# Fitting a helical minibinder to ribosomal protein L30

A protein surface that mixes exposed hydrophobic side chains with lysines and arginines poses a problem of balance. A binder must cover the nonpolar groups while leaving the charges and backbone amides among them either paired or in water. Such a surface is formed by the strands and adjoining loops of 50S ribosomal protein L30 from Candidatus Tremblaya phenacola.

Target sequence: MTTYKKILVQLVRSLISVSSKHRAYIRTLGLRKLWSFRIASNNKHTVDLIKKVPYLVKVLNIKHPEGNETK

The starting binder is a helical protein of 88 residues: SNEETYRELVEIVRTSKSEAEKTRRIRRAAKRRLKNPRQFMDFIYSLVAAQHKASPQEQVEILEILEILVEPDFQDQYPPSAEELANQ

A model of the two together, with the target as the first chain:
Amino acid sequence: MTTYKKILVQLVRSLISVSSKHRAYIRTLGLRKLWSFRIASNNKHTVDLIKKVPYLVKVLNIKHPEGNETK
Amino acid sequence: SNEETYRELVEIVRTSKSEAEKTRRIRRAAKRRLKNPRQFMDFIYSLVAAQHKASPQEQVEILEILEILVEPDFQDQYPPSAEELANQ
Repeated sequence: MTTYKKILVQLVRSLISVSSKHRAYIRTLGLRKLWSFRIASNNKHTVDLIKKVPYLVKVLNIKHPEGNETK
Repeated sequence: SNEETYRELVEIVRTSKSEAEKTRRIRRAAKRRLKNPRQFMDFIYSLVAAQHKASPQEQVEILEILEILVEPDFQDQYPPSAEELANQ
């Protein structure tokens, strides 16, 4: 495995009642407004952030074209 | 419809001569076609669904469109609807 797949992340709940710690995770994912989307690399850092706030986000998998992912 | 919007955006990807032209044309067409946050959201969902069924060339084109549409300086122009805010 040599190429990261991308994921699309969407904020699906309001941040009004959310702790500052969880809001910071959402900000790190690049999400600012309710219902907004962000494309992120499907790596451990991103996955770990999502796991900390699973109730706030929706994840959509994006296929990567197979240009040269094999040797 | 989402299908008509998709075809227009793919045509822009295929005919634009630069990344700046591509971005400008896609943003203009999307703003004309997608009038509110619900239409924008539904279209993004439809692009992802189409990408899973698409040829490798179309997968690249859809990814390019998605990357342009979800740039913060563009998508943040679609505020949440009053209904979506009331559900929070």

All structures and binding effects described here are computational estimates, and none has been tested by experiment. Each candidate is made from, and compared with, the parent sequence, meaning the best design up to that point.

In the starting model, binder helix 3 lies across the strands, with Phe40, Met41, Ile44 and Tyr45 gathered around target Phe37. Helix 4 meets target Ile39 and the loop bearing target Lys63, His64 and Pro65, while helix 5 reaches target Arg32 and Lys33.

## The edges of the sheet

The first candidate is Leu63Ala/Asp76Lys. Binder Leu63, in helix 4, rests on target His64, and binder Asp76, in helix 5, forms a salt bridge with target Arg32 and a backbone hydrogen bond to target Lys33. The pair scores level with the parent sequence and is not kept. Ala63 only grazes the target loop and Lys76 has no steady partner, which suggests that the original contacts contribute little.

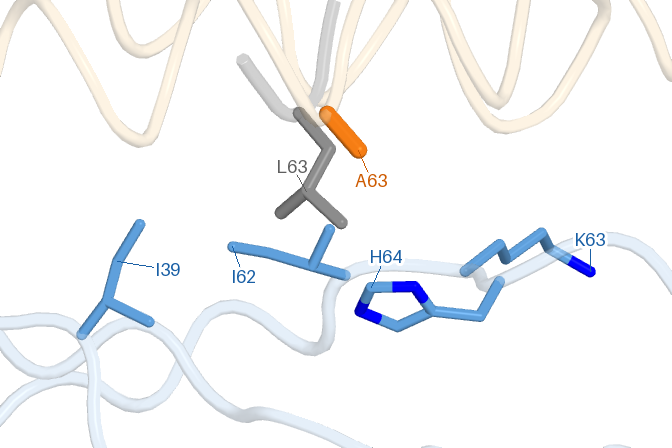
Leu63Ala beside target Ile39, Ile62, Lys63 and His64, with the old side chain in gray, the new one in orange and target residues in blue. Throughout, dashed lines are the polar contacts of just the one model drawn; the text follows the consensus of the predictions, so the two can differ.

Pro37Phe changes a helix 3 residue that has no lasting contact with the target. The predicted effect is positive, and the mutation enters the parent sequence. The new ring lies against target Trp35. Elsewhere, binder Glu84 gains a backbone hydrogen bond to that tryptophan, binder Leu63 reaches target Ile62, and binder Asp76 moves its salt bridge from target Arg32 to Lys33. Covering the indole may help, but so may simply replacing proline with a longer residue that constrains the backbone less.

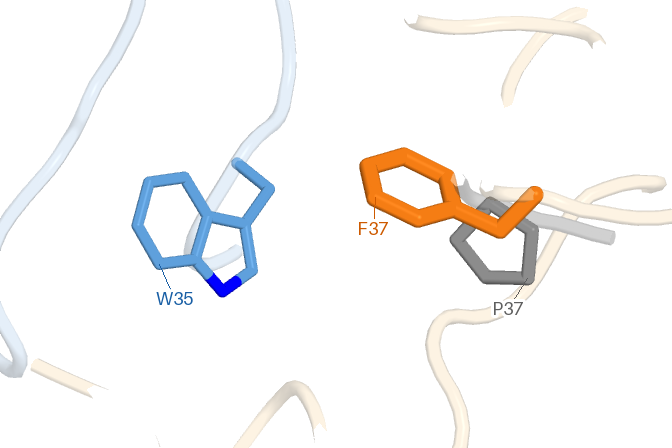
Pro37Phe and target Trp35.

His52Asn alters a helix 3 side chain that hydrogen bonds to the backbone of target Asn61 and leans on target Lys63. The score is essentially unchanged, so histidine stays. Asparagine preserves both interactions and adds a backbone hydrogen bond to target Lys63, so either polar residue appears able to serve here.

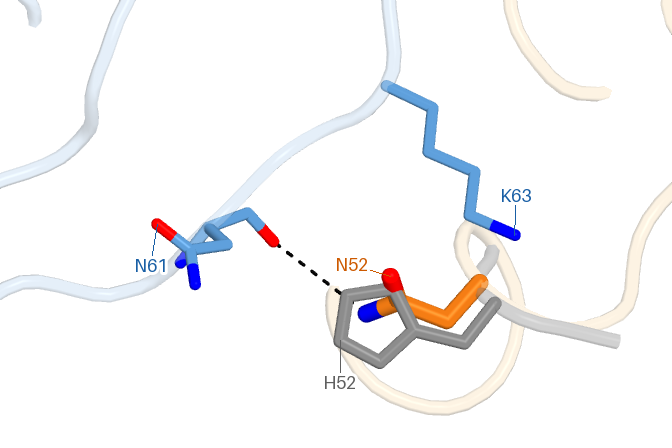
His52Asn with target Asn61 and Lys63.

Phe37Arg replaces the binder ring that now covers target Trp35. This candidate is neither a better nor a poorer predicted binder, and phenylalanine remains. Arginine only brushes target Trp35 and Ser36. Binder Met41 and Glu84 settle against the tryptophan, while binder Pro80 leaves it and the Glu84 hydrogen bond is lost. An aromatic ring thus seems dispensable, and the earlier gain may owe more to the removal of proline.

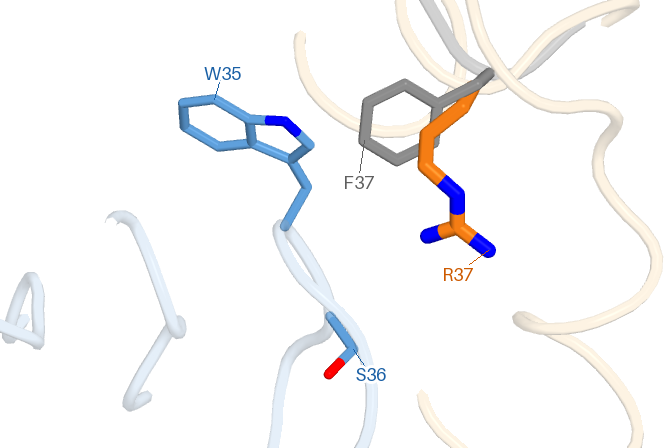
Phe37Arg next to target Trp35 and Ser36.

## The strand face and its basic border

Tyr45Lys/Glu84Asp changes helices 3 and 6 together. Binder Tyr45 hydrogen bonds to target Gln10 and packs against target Gln10, Phe37 and Leu60, while binder Glu84 makes the backbone hydrogen bond to target Trp35. The candidate underperforms in silico and is discarded. Lys45 scarcely reaches target Gln10, and Asp84 has only a glancing contact with the tryptophan. Losing a ring that both covers nonpolar surface and positions a hydroxyl is a plausible cause, although the two mutations are not separated.

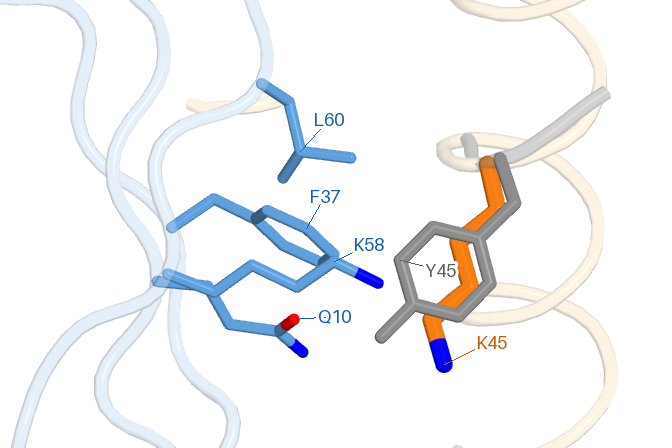
Tyr45Lys among target Gln10, Phe37, Lys58 and Leu60.

In helix 5, Pro72Phe enlarges a residue that sits against target Arg38. The predicted effect is neutral, and proline is retained. Phenylalanine touches target Arg32 as well as Arg38, but contact with flexible, charged side chains may offer little net benefit.

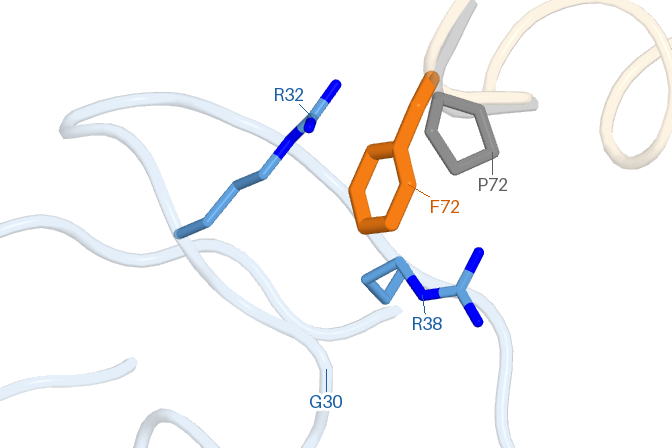
Pro72Phe with target Gly30, Arg32 and Arg38.

Asp76Glu lengthens the binder acid that pairs with target Lys33. It scores about the same as the parent sequence, which stands. The salt bridge gives way to a marginal contact, again suggesting that this ion pair matters little, perhaps because water competes for both charges.

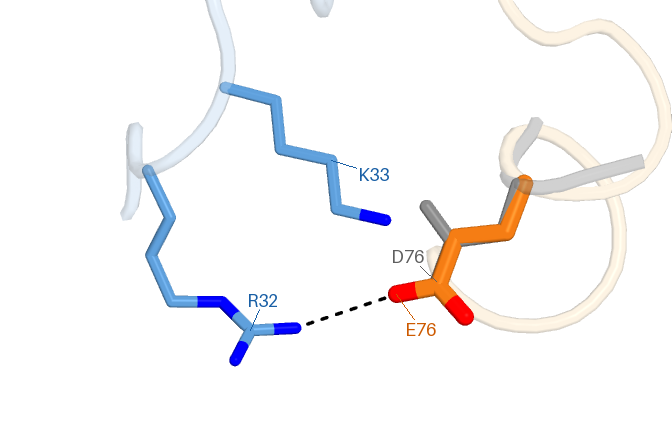
Asp76Glu near target Arg32 and Lys33.

Gln51Leu removes a helix 3 amide that lies against target Ile62 and Lys63 and hydrogen bonds to the backbone of the latter. The two sequences perform alike in silico, and glutamine stays. Leucine keeps the contact with target Ile62, and binder Gln88 gains one with target Leu34. Nonpolar packing may compensate for the missing hydrogen bond.

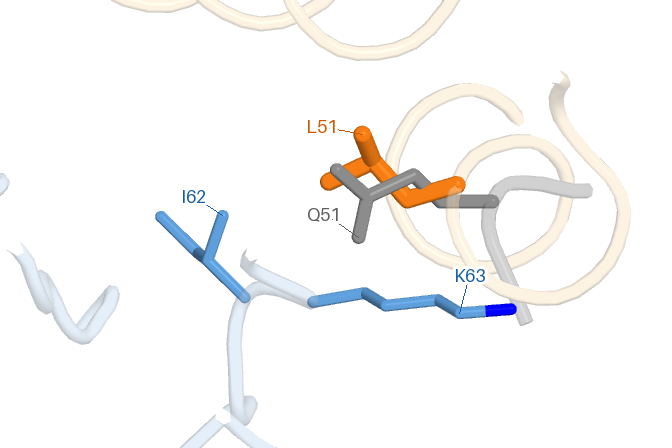
Gln51Leu beside target Ile62 and Lys63.

Leu66Met concerns a helix 4 residue just within reach of target Ile39 and Ile62. No appreciable change in score follows, and the mutation is set aside. Methionine fits more closely against target Ile62, but the cost of ordering its flexible chain may cancel the benefit.

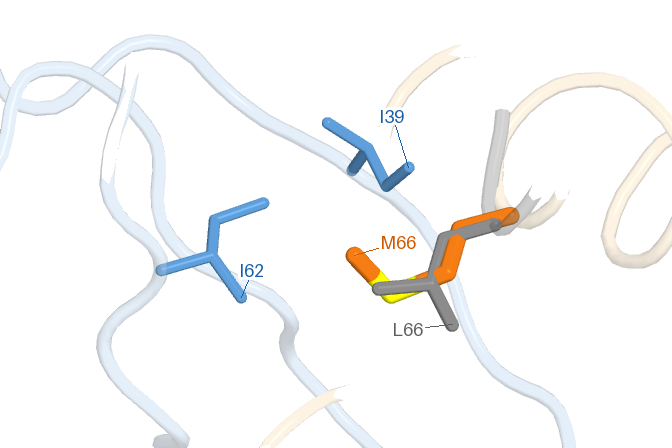
Leu66Met with target Ile39 and Ile62.

Phe37Tyr/Tyr45Lys alters two rings of helix 3, the first resting on target Trp35 and the second on target Gln10, Phe37 and Leu60. The result is a far poorer predicted binder, and it is rejected. Tyr37 still covers the tryptophan, although binder Glu84 loses its backbone hydrogen bond there. Lys45 gives up the tyrosine's contacts and puts a positive charge near target Lys58. Both candidates containing Lys45 lose ground, which points to lost packing, here perhaps aggravated by repulsion, but neither tests that mutation alone.

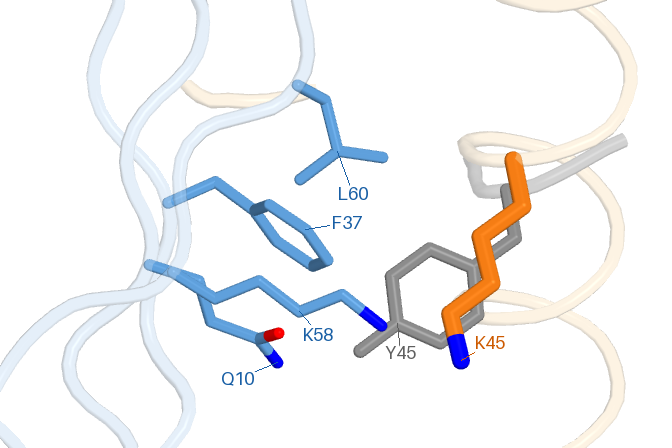
Tyr45Lys, from the Phe37Tyr/Tyr45Lys candidate, with target Gln10, Phe37, Lys58 and Leu60.

## Helices 3 and 4 near the target's His64 loop

Val60Ala/Leu63Phe redistributes bulk along helix 4, where binder Val60 touches target Pro65 and binder Leu63 touches target Ile62. The pair is superior by the score, and both mutations are carried forward. Phe63 spreads across target Lys6, Ile39, Ile62 and His64, while Ala60 barely meets Pro65. Binder Val48 also reaches target Ile62, although binder Glu67 loses its salt bridge to target Lys6 and binder His52 its packing on target Lys63. The ring probably fills the space between strands and loop more fully than leucine or alanine can. The smaller residue at position 60 may make room for it, so the credit belongs to the pair.

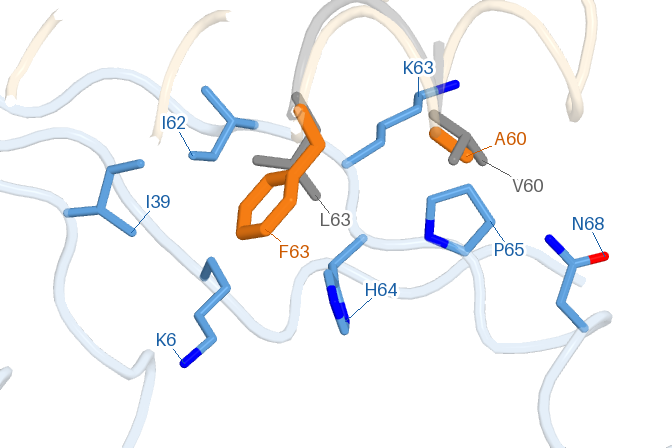
Val60Ala/Leu63Phe with target residues including Lys6, Ile39, Ile62, His64 and Pro65.

Gln57Glu adds a negative charge at a helix 4 position with no stable target contact. The candidate is equivalent by the score and is not adopted. Glutamate finds no partner either, so an acid placed here seems to gain nothing from the target's basic character.

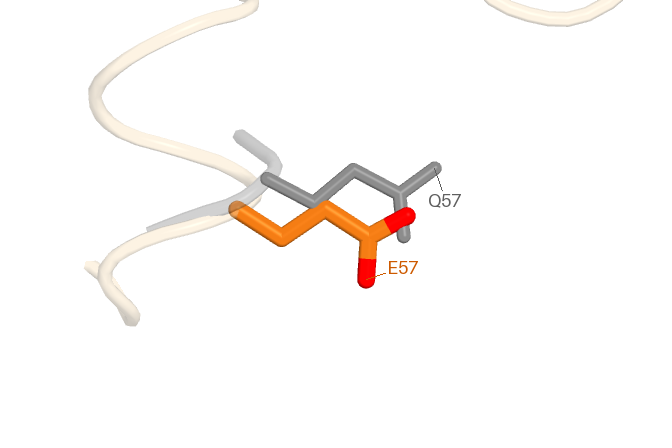
Gln57Glu, with no target residue close enough to be drawn.

Gln51His exchanges the binder amide that packs on target Lys63 and bonds to its backbone. This mutation scores below the parent sequence and is dropped. Histidine makes no steady contact, and binder Gln59 also loses its hold on target Lys63. Leucine, tolerated in an earlier parent sequence, at least kept some packing against this loop, whereas the rigid imidazole apparently supplies neither packing nor a hydrogen bond.

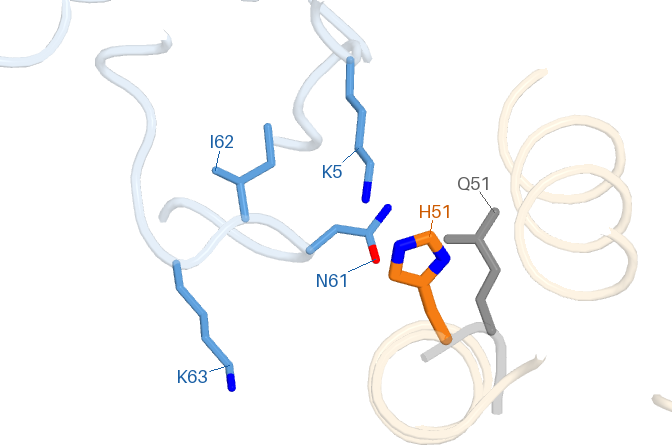
Gln51His near target Lys5, Asn61, Ile62 and Lys63.

## The binder's terminal segments

Tyr6Arg lies in helix 1, where the binder's tyrosine has no persistent contact with the target. It outperforms the parent sequence in silico and is retained. Arginine makes no steady target contact either, so the interface contacts do not explain the gain.

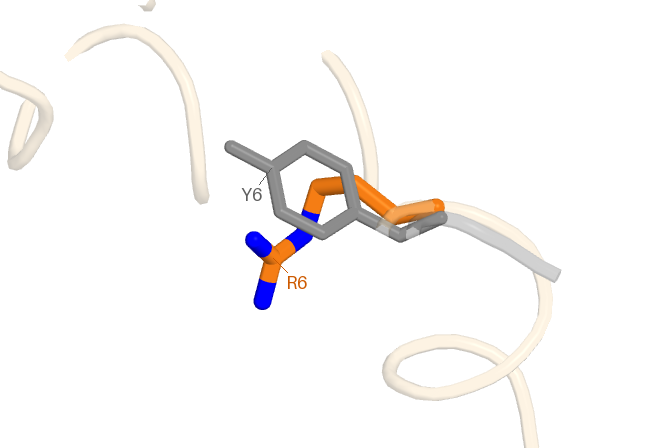
Tyr6Arg, with no target residue near enough to appear.

Gln88Met changes the binder's C-terminal residue, which rests on target Ser14 and hydrogen bonds to its backbone. The predicted effect is negative, and glutamine is kept. Methionine lies against target Trp35 instead. Its side chain cannot donate a hydrogen bond, and the new packing seems a poor substitute for the polar attachment.

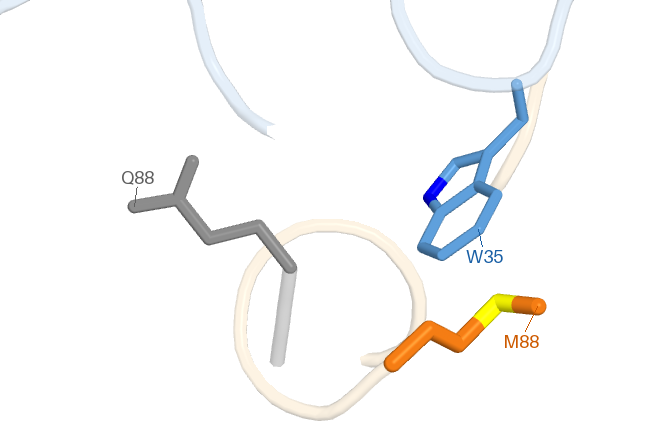
Gln88Met and target Trp35, with the old binder laid onto the new pose.

Glu84Asn shortens and neutralizes a helix 6 residue that now only skims target Trp35. The candidate is inferior by the score and is not carried forward. Asparagine has no lasting contact, and binder Gln88 no longer packs on target Ser14. The cost may come from unsettling the binder's tail, or from removing a negative charge near a basic surface.

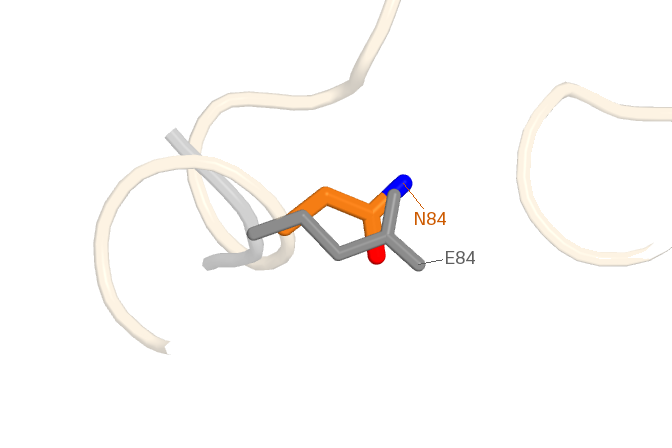
Glu84Asn, with no target residue within drawing distance.

Glu84Val/Gln88Tyr replaces both the acid that skims target Trp35 and the amide bonded to target Ser14. The combination is a poorer predicted binder, leaving the parent sequence unchanged. Valine hardly touches the tryptophan, while tyrosine packs against it and gives up Ser14. The resemblance to Gln88Met suggests that the lost polar attachment matters, although loss of the acid may also contribute.

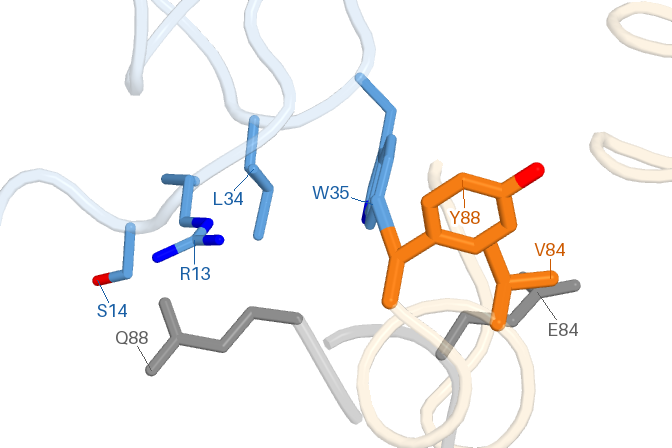
Glu84Val/Gln88Tyr with target Arg13, Ser14, Leu34 and Trp35.

## The interface as a whole

The best design is Tyr6Arg/Pro37Phe/Val60Ala/Leu63Phe. It scores far above the starting binder, and its interface is predicted with confidence.

Final sequence: SNEETRRELVEIVRTSKSEAEKTRRIRRAAKRRLKNFRQFMDFIYSLVAAQHKASPQEQAEIFEILEILVEPDFQDQYPPSAEELANQ

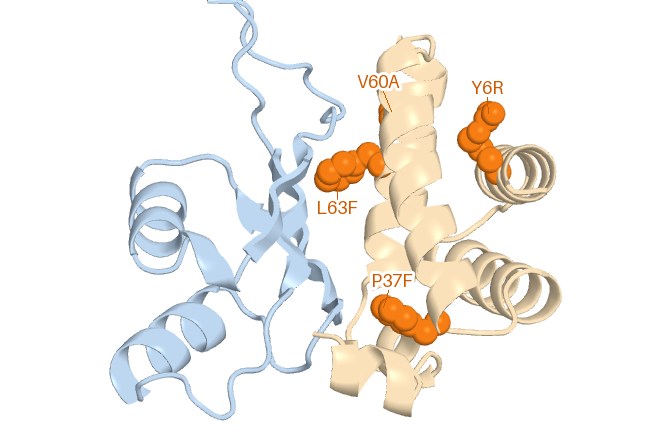
The final complex, with the target in pale blue, the binder in pale orange and the side chains that differ from the start as orange spheres.

The predictions favor a hydrophobic center. Binder Phe40, Met41, Ile44 and Val70 surround target Phe37, and binder Val48 covers target Leu60 and Ile62, although none of these positions is varied. Tyrosine suits binder position 45, where it combines packing with a hydrogen bond to target Gln10. Phenylalanine at binder position 63, together with alanine at 60, extends the packing toward the target's His64 loop. At binder position 37, phenylalanine is preferred to proline, and arginine does about as well as phenylalanine.

At the margins, the models favor groups that engage the target's backbone: binder Gln51, for which leucine packing can substitute, histidine or asparagine at 52, and Gln88. They also prefer binder Glu84 and, for reasons the contacts do not reveal, Arg6. The salt bridge at binder position 76 appears optional, and extra contact from positions 66 and 72 brings no predicted gain. The binder changes to avoid are lysine at 45, close to target Lys58, histidine at 51, loss of the acid at 84, and large nonpolar or aromatic residues at 88 that trade target Ser14 for Trp35.